# Nanobody mutations at a helix-and-loop site on a tetrahaem cytochrome

A helical methionine, with its long, flexible, nonpolar side chain, distinguishes the site studied here on a tetrahaem cytochrome domain-containing protein from Sutterellaceae. The binder is a nanobody (VHH). All structures are computer models, and all effects on binding are predicted from them rather than measured.

Target sequence: MTNFKTLAALMMTALMAAGTASAADGKFGADRHAAMGLTCETCHGPDKANPATPDIKTCTQCHNTKDLVEKTKDVKPTNPHVSPHYQDQLDCTNCHYMHGETENFCDQCHQFGFKVP

Starting binder: QVQLVESGGGSVQAGGSLRLSCVASGDTISNYNVGWFRQAPGKEREGVAALYIDYVATYYADSVKGRFTVSLDNAKNTVYLQMNSLKPEDTALYYCAAKDSSRPLSLLDPDDAYWGQGTQVTVSA

In silico complex, binder last:
Amino acid sequence: MTNFKTLAALMMTALMAAGTASAADGKFGADRHAAMGLTCETCHGPDKANPATPDIKTCTQCHNTKDLVEKTKDVKPTNPHVSPHYQDQLDCTNCHYMHGETENFCDQCHQFGFKVP
Amino acid sequence: QVQLVESGGGSVQAGGSLRLSCVASGDTISNYNVGWFRQAPGKEREGVAALYIDYVATYYADSVKGRFTVSLDNAKNTVYLQMNSLKPEDTALYYCAAKDSSRPLSLLDPDDAYWGQGTQVTVSA
């Protein structure tokens, strides 16, 4: 009887702690943008009931692709912001997840090993 | 220690243009994220535009998007704010602020930034 109630309380506490830990790990891209004074509406548009899905067009309102290509021109083994597949137009969200861990999209087929910020 | 001096303010009629300059001395301006801020009489200071060097990003407030452009001239150690299609609502004292590029420059609270003295922009109807 008491063991079942204790297990249920621990699982509820663990869920709250896990949720709190996710919020405490808020160094994802969206959190970094919020620290600079940007809001959810900056990426998702003004309609909170029907939020836009951000893509490269959203990101390039601030991040210039030509400047990114220049900035990373010396990255080895290749420049992550330009390729024969996409030129400089690969959707940024393939690597730069805003609400989760980033991913190296290229390494689905390659072994470039980029660390995505 | 970087020192910032703004210039290029003045009076113009609505629809006119001005280019503000933020000249840095004592350090290289490209070591900093640089923001333009303005304060109109009776209003709080607001971030207008910013250049984030290490993030390779520019920011503009919604009220100035498409009309204002921030740019960097490394050779002159200067950040510019080109202001086109000016409106009476753009009337304010304009400041540049710089913060070490390794630290975020918040448009809401630019604590620990180096500031210029400001340059007045007045736009008449």

Numbering is sequential along each chain and follows no antibody scheme. In the starting binder's CDR2, Y52 and Y55 rest on that methionine, target M36, while D54 to T58 engage target C62, H63, D67, L68 and K71. CDR3 meets target M36 and G37. Each mutant is made from, and compared with, the best design so far, called the parent.

## Y to N at position 52 and T to I at position 58

Binder Y52 lies against target M36, and binder T58 shares a backbone hydrogen bond with target C62. The mutant far outperforms the parent in silico, and both mutations are carried forward.

N52 has no steady target contact, while I58 keeps the backbone bond. Binder S106 now touches target M36 and hydrogen-bonds to the A35 backbone, and binder K65 bonds to target Q61. Binder Y55 and A57 lose their packing on target M36 and C62, respectively. Removing a bulky ring may let the loops settle differently, but neither mutation can be credited alone.

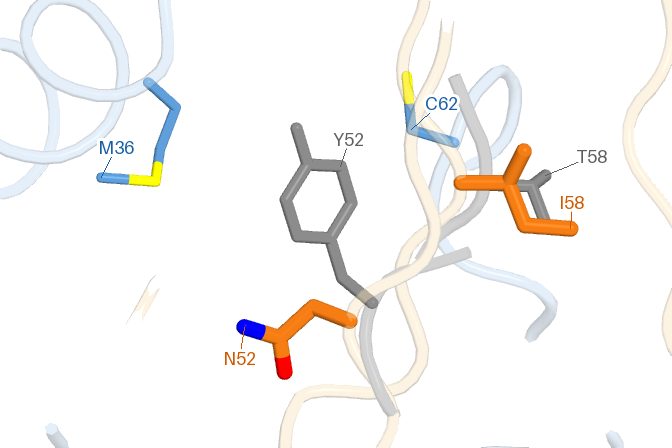
Y to N at position 52 and T to I at position 58, with old side chains gray, new ones orange and target M36 and C62 blue. Each close-up shows one of several predicted models, with close polar atoms joined by dashes; the text counts only contacts that most of the models share.

## D to E at position 54 and Y to W at position 55

Binder D54 forms a salt bridge with target K71, and the Y55 backbone bonds to target H63. In silico the mutant is roughly level with the parent, which is retained.

E54 only grazes K71, whereas W55 keeps the backbone bond and reaches target P117. Added packing may offset the weakened charge pair.

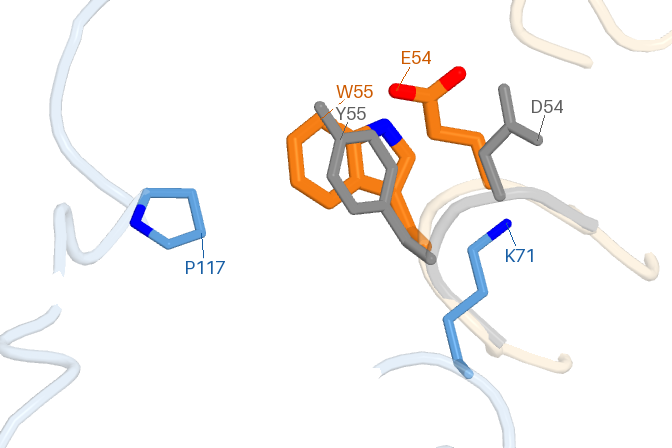
D to E at position 54 and Y to W at position 55, with target K71 and P117.

## I to M at position 58, L to F at position 105 and L to W at position 107

Binder I58 and L107 make backbone-to-backbone bonds with target C62 and M36, respectively, and L105 brushes M36. This mutant underperforms heavily in silico.

It cannot be placed reliably on the target, so its contacts are unknown. Longer or bulkier side chains may hinder the close approach that backbone pairing needs.

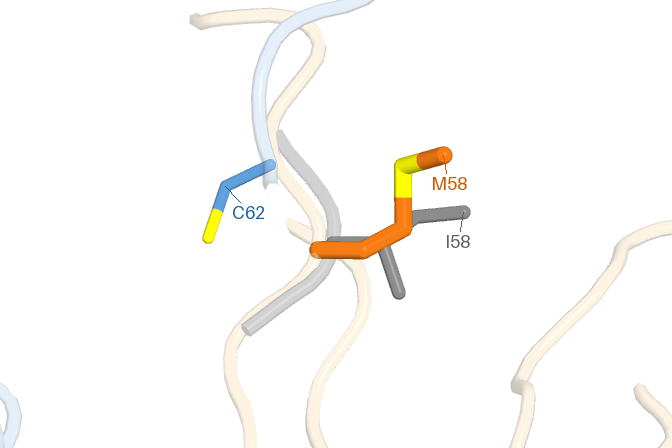
I to M at position 58, overlaid on the parent's pose beside target C62.

## Y to W at position 55, L to F at position 108 and D to N at position 109

Binder Y55 bonds through its backbone to target H63, L108 covers target G37, and D109 has no lasting contact. The combination underperforms by a wide margin in silico.

W55 keeps its bond and packs against target R32 and M36, while F108 touches M36 and G37. However, binder S106 loses its packing on M36, L107 its backbone bond to M36, and K65 its bond to target Q61. The new rings may displace useful contacts, or removing the charge at 109 may alter CDR3.

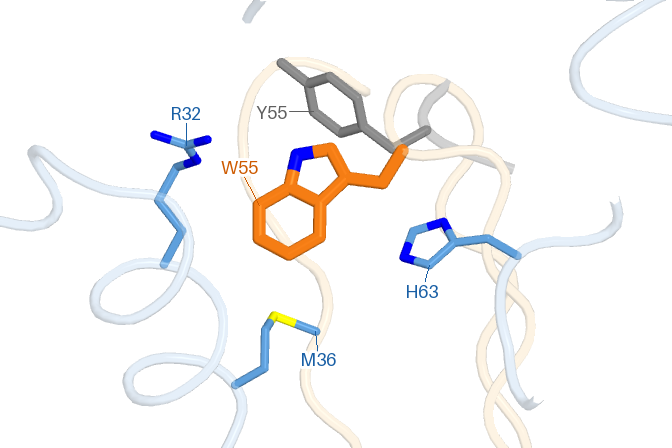
Y to W at position 55, with target R32, M36 and H63.

## D to F at position 54, Y to Q at position 55 and L to V at position 108

Binder D54 pairs with target K71, the Y55 backbone bonds to target H63, and L108 rests on target G37. In silico, the parent far outperforms this mutant.

No dependable pose emerges. Phenylalanine cannot form the salt bridge and valine has less reach than leucine, so either could contribute.

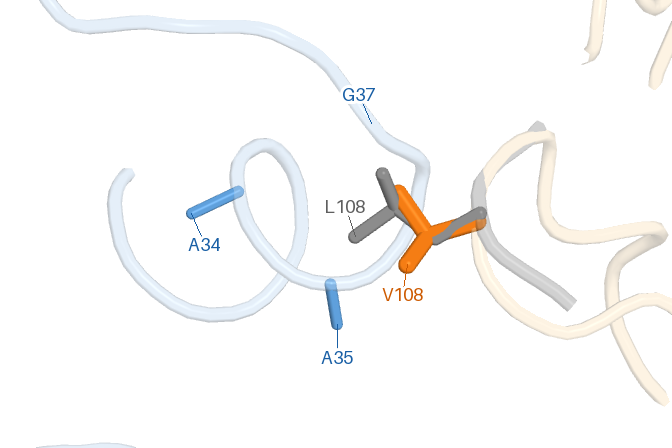
L to V at position 108, overlaid on the parent's pose near target A34, A35 and G37.

## Y to W at position 55, Y to F at position 59 and L to F at position 108

Binder Y59 leans on target L38, with Y55 and L108 still meeting target H63 and G37. The mutant greatly outperforms the parent in silico and replaces it, carrying all three mutations forward.

W55 spreads over target R32, H33 and M36 and keeps its backbone bond. F59 touches target M36 as well as L38, and F108 covers G37. Binder A57 regains target C62, and framework residues D62 and K65 add contacts with target T42, although binder S106 loses its bond to target A35.

Dropping the hydroxyl at 59 plausibly suits the nonpolar patch at M36 and L38. W55 and F108 also occur in the poorly performing mutant with Y59 and N109, so their value seems to depend on having F59, D109 or both.

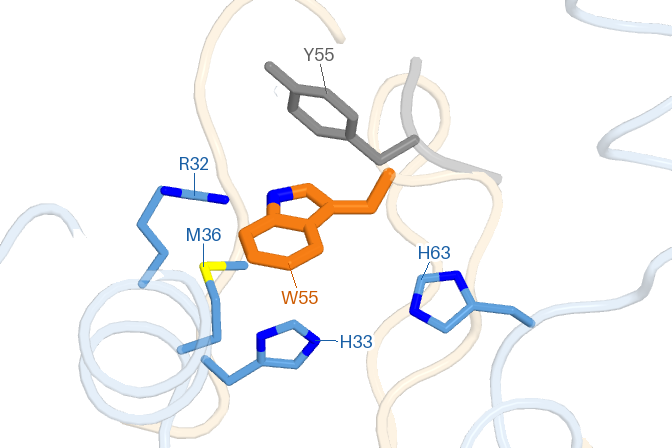
Y to W at position 55, with target R32, H33, M36 and H63.

## D to Y at position 54 and A to Q at position 57

Binder D54 supplies the salt bridge to target K71, and A57 sits against target C62 and H63. Against the new parent, the mutant underperforms markedly in silico.

Its placement is uncertain. Tyrosine removes the charge, and glutamine may be too large for the space that alanine occupies.

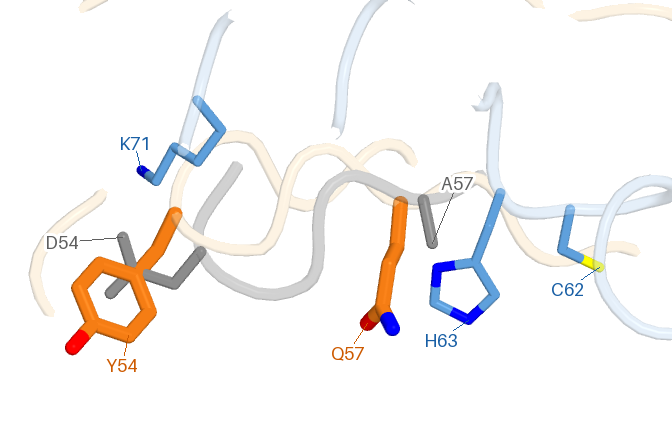
D to Y at position 54 and A to Q at position 57, overlaid on the parent's pose with target C62, H63 and K71.

## I to Y at position 58 and S to D at position 106

Binder I58 pairs with the backbone of target C62, while S106 touches target M36. The result in silico is a large underperformance.

The model finds no convincing arrangement. A carboxylate beside methionine could be costly to bury, and a ring at 58 could disturb the backbone pairing.

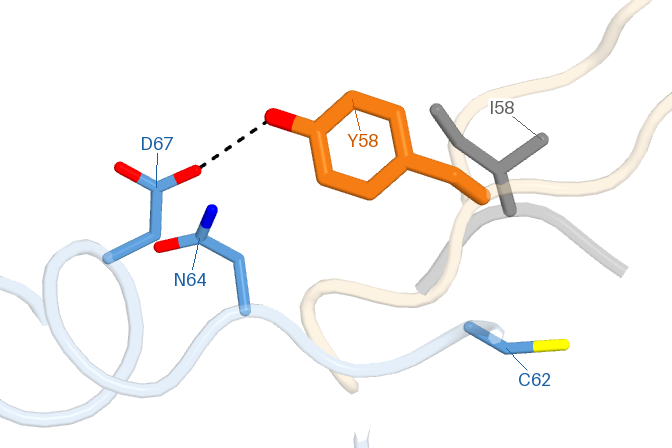
I to Y at position 58, with target C62, N64 and D67.

## N to V at position 52, W to Y at position 55 and S to V at position 106

Binder N52 skims target M36, S106 packs against it, and W55 spans target R32, H33 and M36. The mutant strongly underperforms in silico.

No reliable contacts are available to explain this. Earlier parents accommodate Y55, which casts some suspicion on the valines or on the combination.

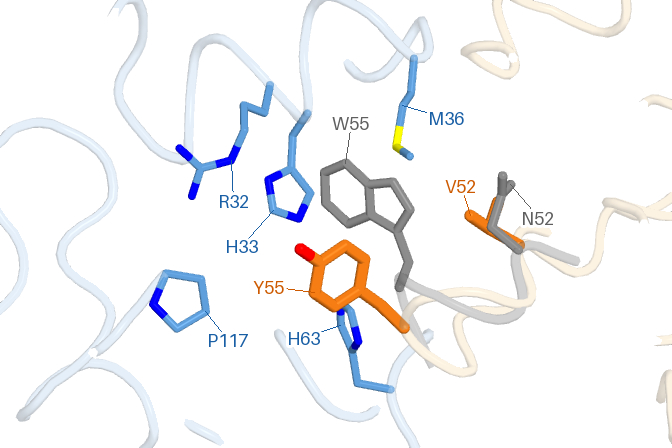
W to Y at position 55 and N to V at position 52, with target R32, H33, M36, H63 and P117.

## V to N at position 56 and F to Y at position 108

Binder V56 nestles among target D67, L68 and K71 and bonds through its backbone to H63, while F108 covers target G37. The parent outperforms this pair of mutations by far in silico.

The complex is poorly defined. Asparagine puts a polar amide where valine offers nonpolar packing, though the added hydroxyl at 108 may also matter.

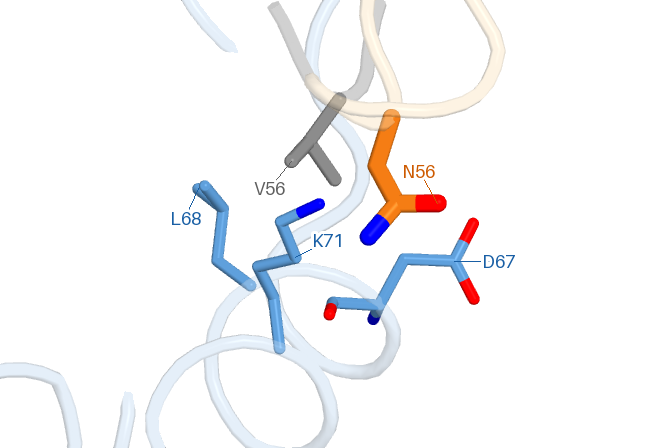
V to N at position 56, overlaid on the parent's pose with target D67, L68 and K71.

## D to E at position 54, I to T at position 58 and S to P at position 101

Binder D54 pairs with target K71 and I58 with the target C62 backbone, whereas S101 has no steady partner. In silico the mutant underperforms substantially.

E54 again scarcely reaches K71. T58 keeps the backbone bond and adds a side-chain bond to the backbone of target C62, which binder F59 now also touches. Binder D62 loses its hydrogen bonds to target T39 and T42, along with an unfavorable approach to E41. Since E54 appears earlier in a neutral mutant, the lost framework bonds or a proline-constrained CDR3 may be responsible.

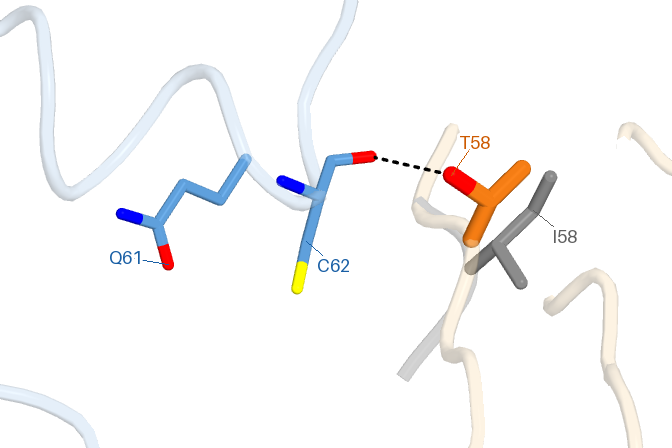
I to T at position 58, with target Q61 and C62.

## A to P at position 57, P to A at position 104 and L to H at position 105

Binder A57 contacts target C62 and H63, while P104 rests on target M36 and L105 grazes it. These mutations underperform severely in silico.

The binder finds no well-defined seat. Proline at 57 may distort the backbone between the hydrogen-bonding positions 56 and 58, and removing proline at 104 may loosen CDR3.

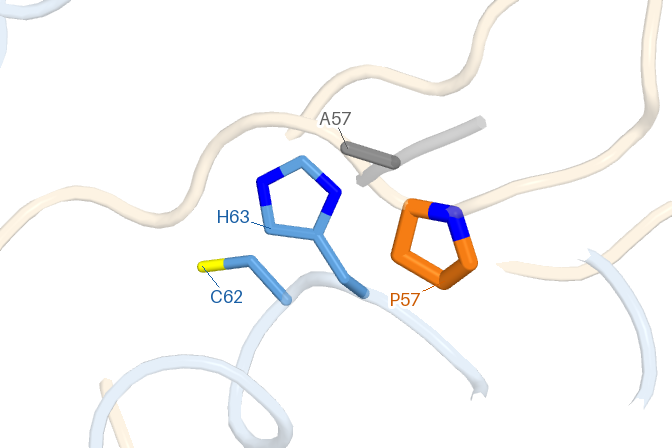
A to P at position 57, overlaid on the parent's pose with target C62 and H63.

## V to G at position 56 and L to F at position 105

Binder V56 packs against target D67, L68 and K71, and L105 lies at the edge of target M36. In silico, this mutant falls far below the parent.

Its pose is unresolved. Glycine removes the packing side chain and frees the backbone, a plausible cost that cannot be separated from the effect of F105.

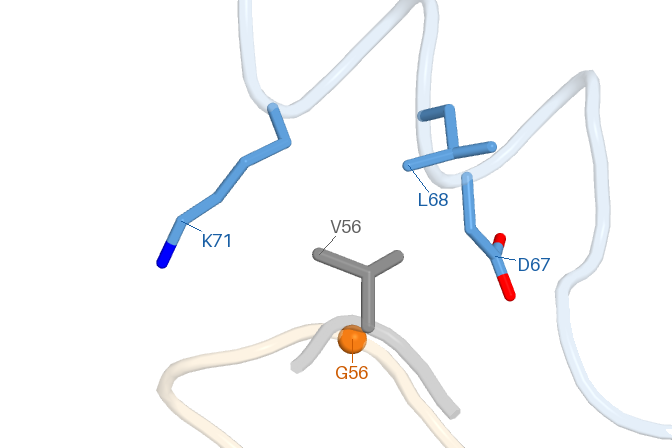
V to G at position 56, overlaid on the parent's pose with target D67, L68 and K71.

## V to K at position 56 and S to L at position 106

Binder V56 faces target D67, L68 and K71, and S106 adjoins target M36. The mutant underperforms sharply in silico.

Modelling yields no trustworthy complex. Lysine could in principle pair with D67, but it would also bring positive charge near L68 and K71. Leucine at 106 may crowd M36.

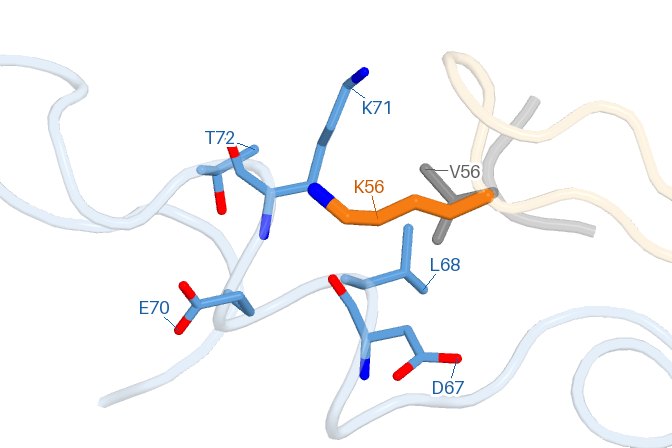
V to K at position 56, overlaid on the parent's pose with target D67, L68, E70, K71 and T72.

## W to D at position 55 and I to L at position 58

Binder W55 covers target R32, H33 and M36, and I58 bonds to the target C62 backbone. By a large margin, the parent outperforms the mutant in silico.

The new contacts cannot be assigned. Aspartate might attract R32, but it probably cannot replace the broad packing surface of an indole ring.

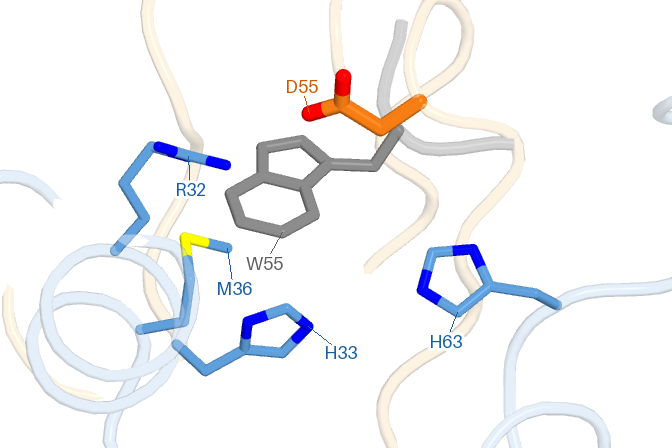
W to D at position 55, with target R32, H33, M36 and H63.

## D to E at position 54, W to D at position 55 and I to M at position 58

Binder D54, W55 and I58 engage target K71, the patch around M36, and C62, respectively. Together the mutations underperform greatly in silico.

No credible pose results. Loss of the aromatic ring is again a candidate cause, perhaps compounded by glutamate's poor contact with K71 in earlier models.

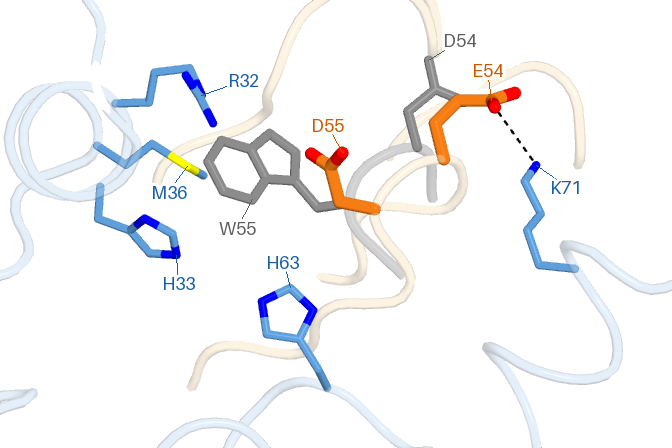
W to D at position 55 and D to E at position 54, with target R32, H33, M36, H63 and K71.

## V to Y at position 56, A to F at position 57 and P to F at position 104

Binder V56 meets target D67, L68 and K71, A57 meets target C62 and H63, and P104 meets target M36. The mutant underperforms its parent considerably in silico.

Its orientation remains in doubt. Aromatic rings probably overfill spaces that suit these compact residues.

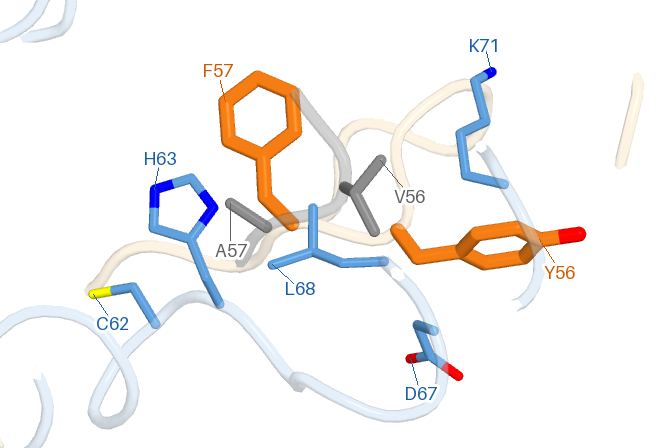
V to Y at position 56 and A to F at position 57, overlaid on the parent's pose with target C62, H63, D67, L68 and K71.

## F to L at position 59, L to Q at position 105 and S to A at position 106

Binder F59 bridges target M36 and L38, while S106 contacts M36 and L105 just reaches it. In silico, the mutant underperforms by a long way.

The binder shifts on the target. L59 retains only L38, and neither Q105 nor A106 holds a steady contact. Binder W55 gains packing on target H63, but D54 loses its salt bridge and binder D62 its bond to target T39. Reduced packing around M36 may allow this slide.

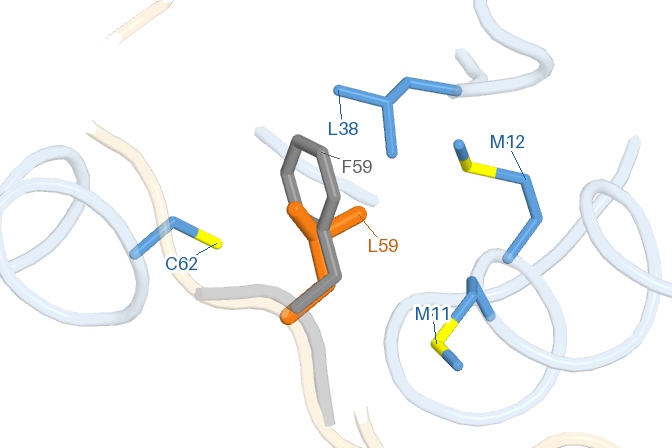
F to L at position 59, with the parent overlaid on the new pose and target M11, M12, L38 and C62 drawn.

## The resulting design and the site's preferences

The best design overall combines Y to N at position 52, Y to W at position 55, T to I at position 58, Y to F at position 59 and L to F at position 108. It far outperforms the starting binder in silico, and its interface is predicted with confidence.

Final binder: QVQLVESGGGSVQAGGSLRLSCVASGDTISNYNVGWFRQAPGKEREGVAALNIDWVAIFYADSVKGRFTVSLDNAKNTVYLQMNSLKPEDTALYYCAAKDSSRPLSLFDPDDAYWGQGTQVTVSA

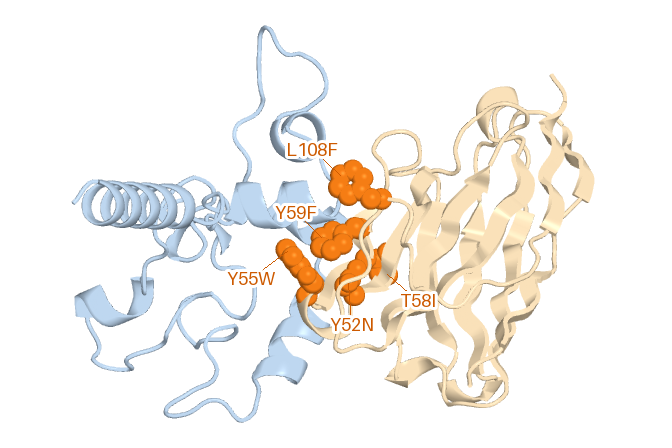
The final complex, with the target pale blue, the binder pale orange and side chains that differ from the start as orange spheres.

The predictions favor a binder that surrounds target M36 with uncharged side chains: aromatic W55 and F59 from CDR2, and compact P104 and S106 from CDR3. Beside them, binder F108 covers target G37. Backbone hydrogen bonds appear to set the alignment, linking binder positions 55 and 56 to target H63, 58 to target C62, and 107 to target M36. Along CDR2, the favored side chains are a small, branched, nonpolar valine at 56, alanine at 57 and isoleucine at 58, with asparagine rather than a ring at 52.

Polar contacts complete the modelled interface. Aspartate at binder position 54 pairs with target K71 better than glutamate does, binder D62 bonds to target T39 and T42, and binder K65 bonds to target T42 and Q61.

The predictions disfavor mutants that remove the charge at 54, put an acid at 55, place glycine or a polar or bulky residue at 56, enlarge 57, or replace I58 or S106. Because every mutant combines mutations, these preferences are inferences, and the favored residues are best supported as a set.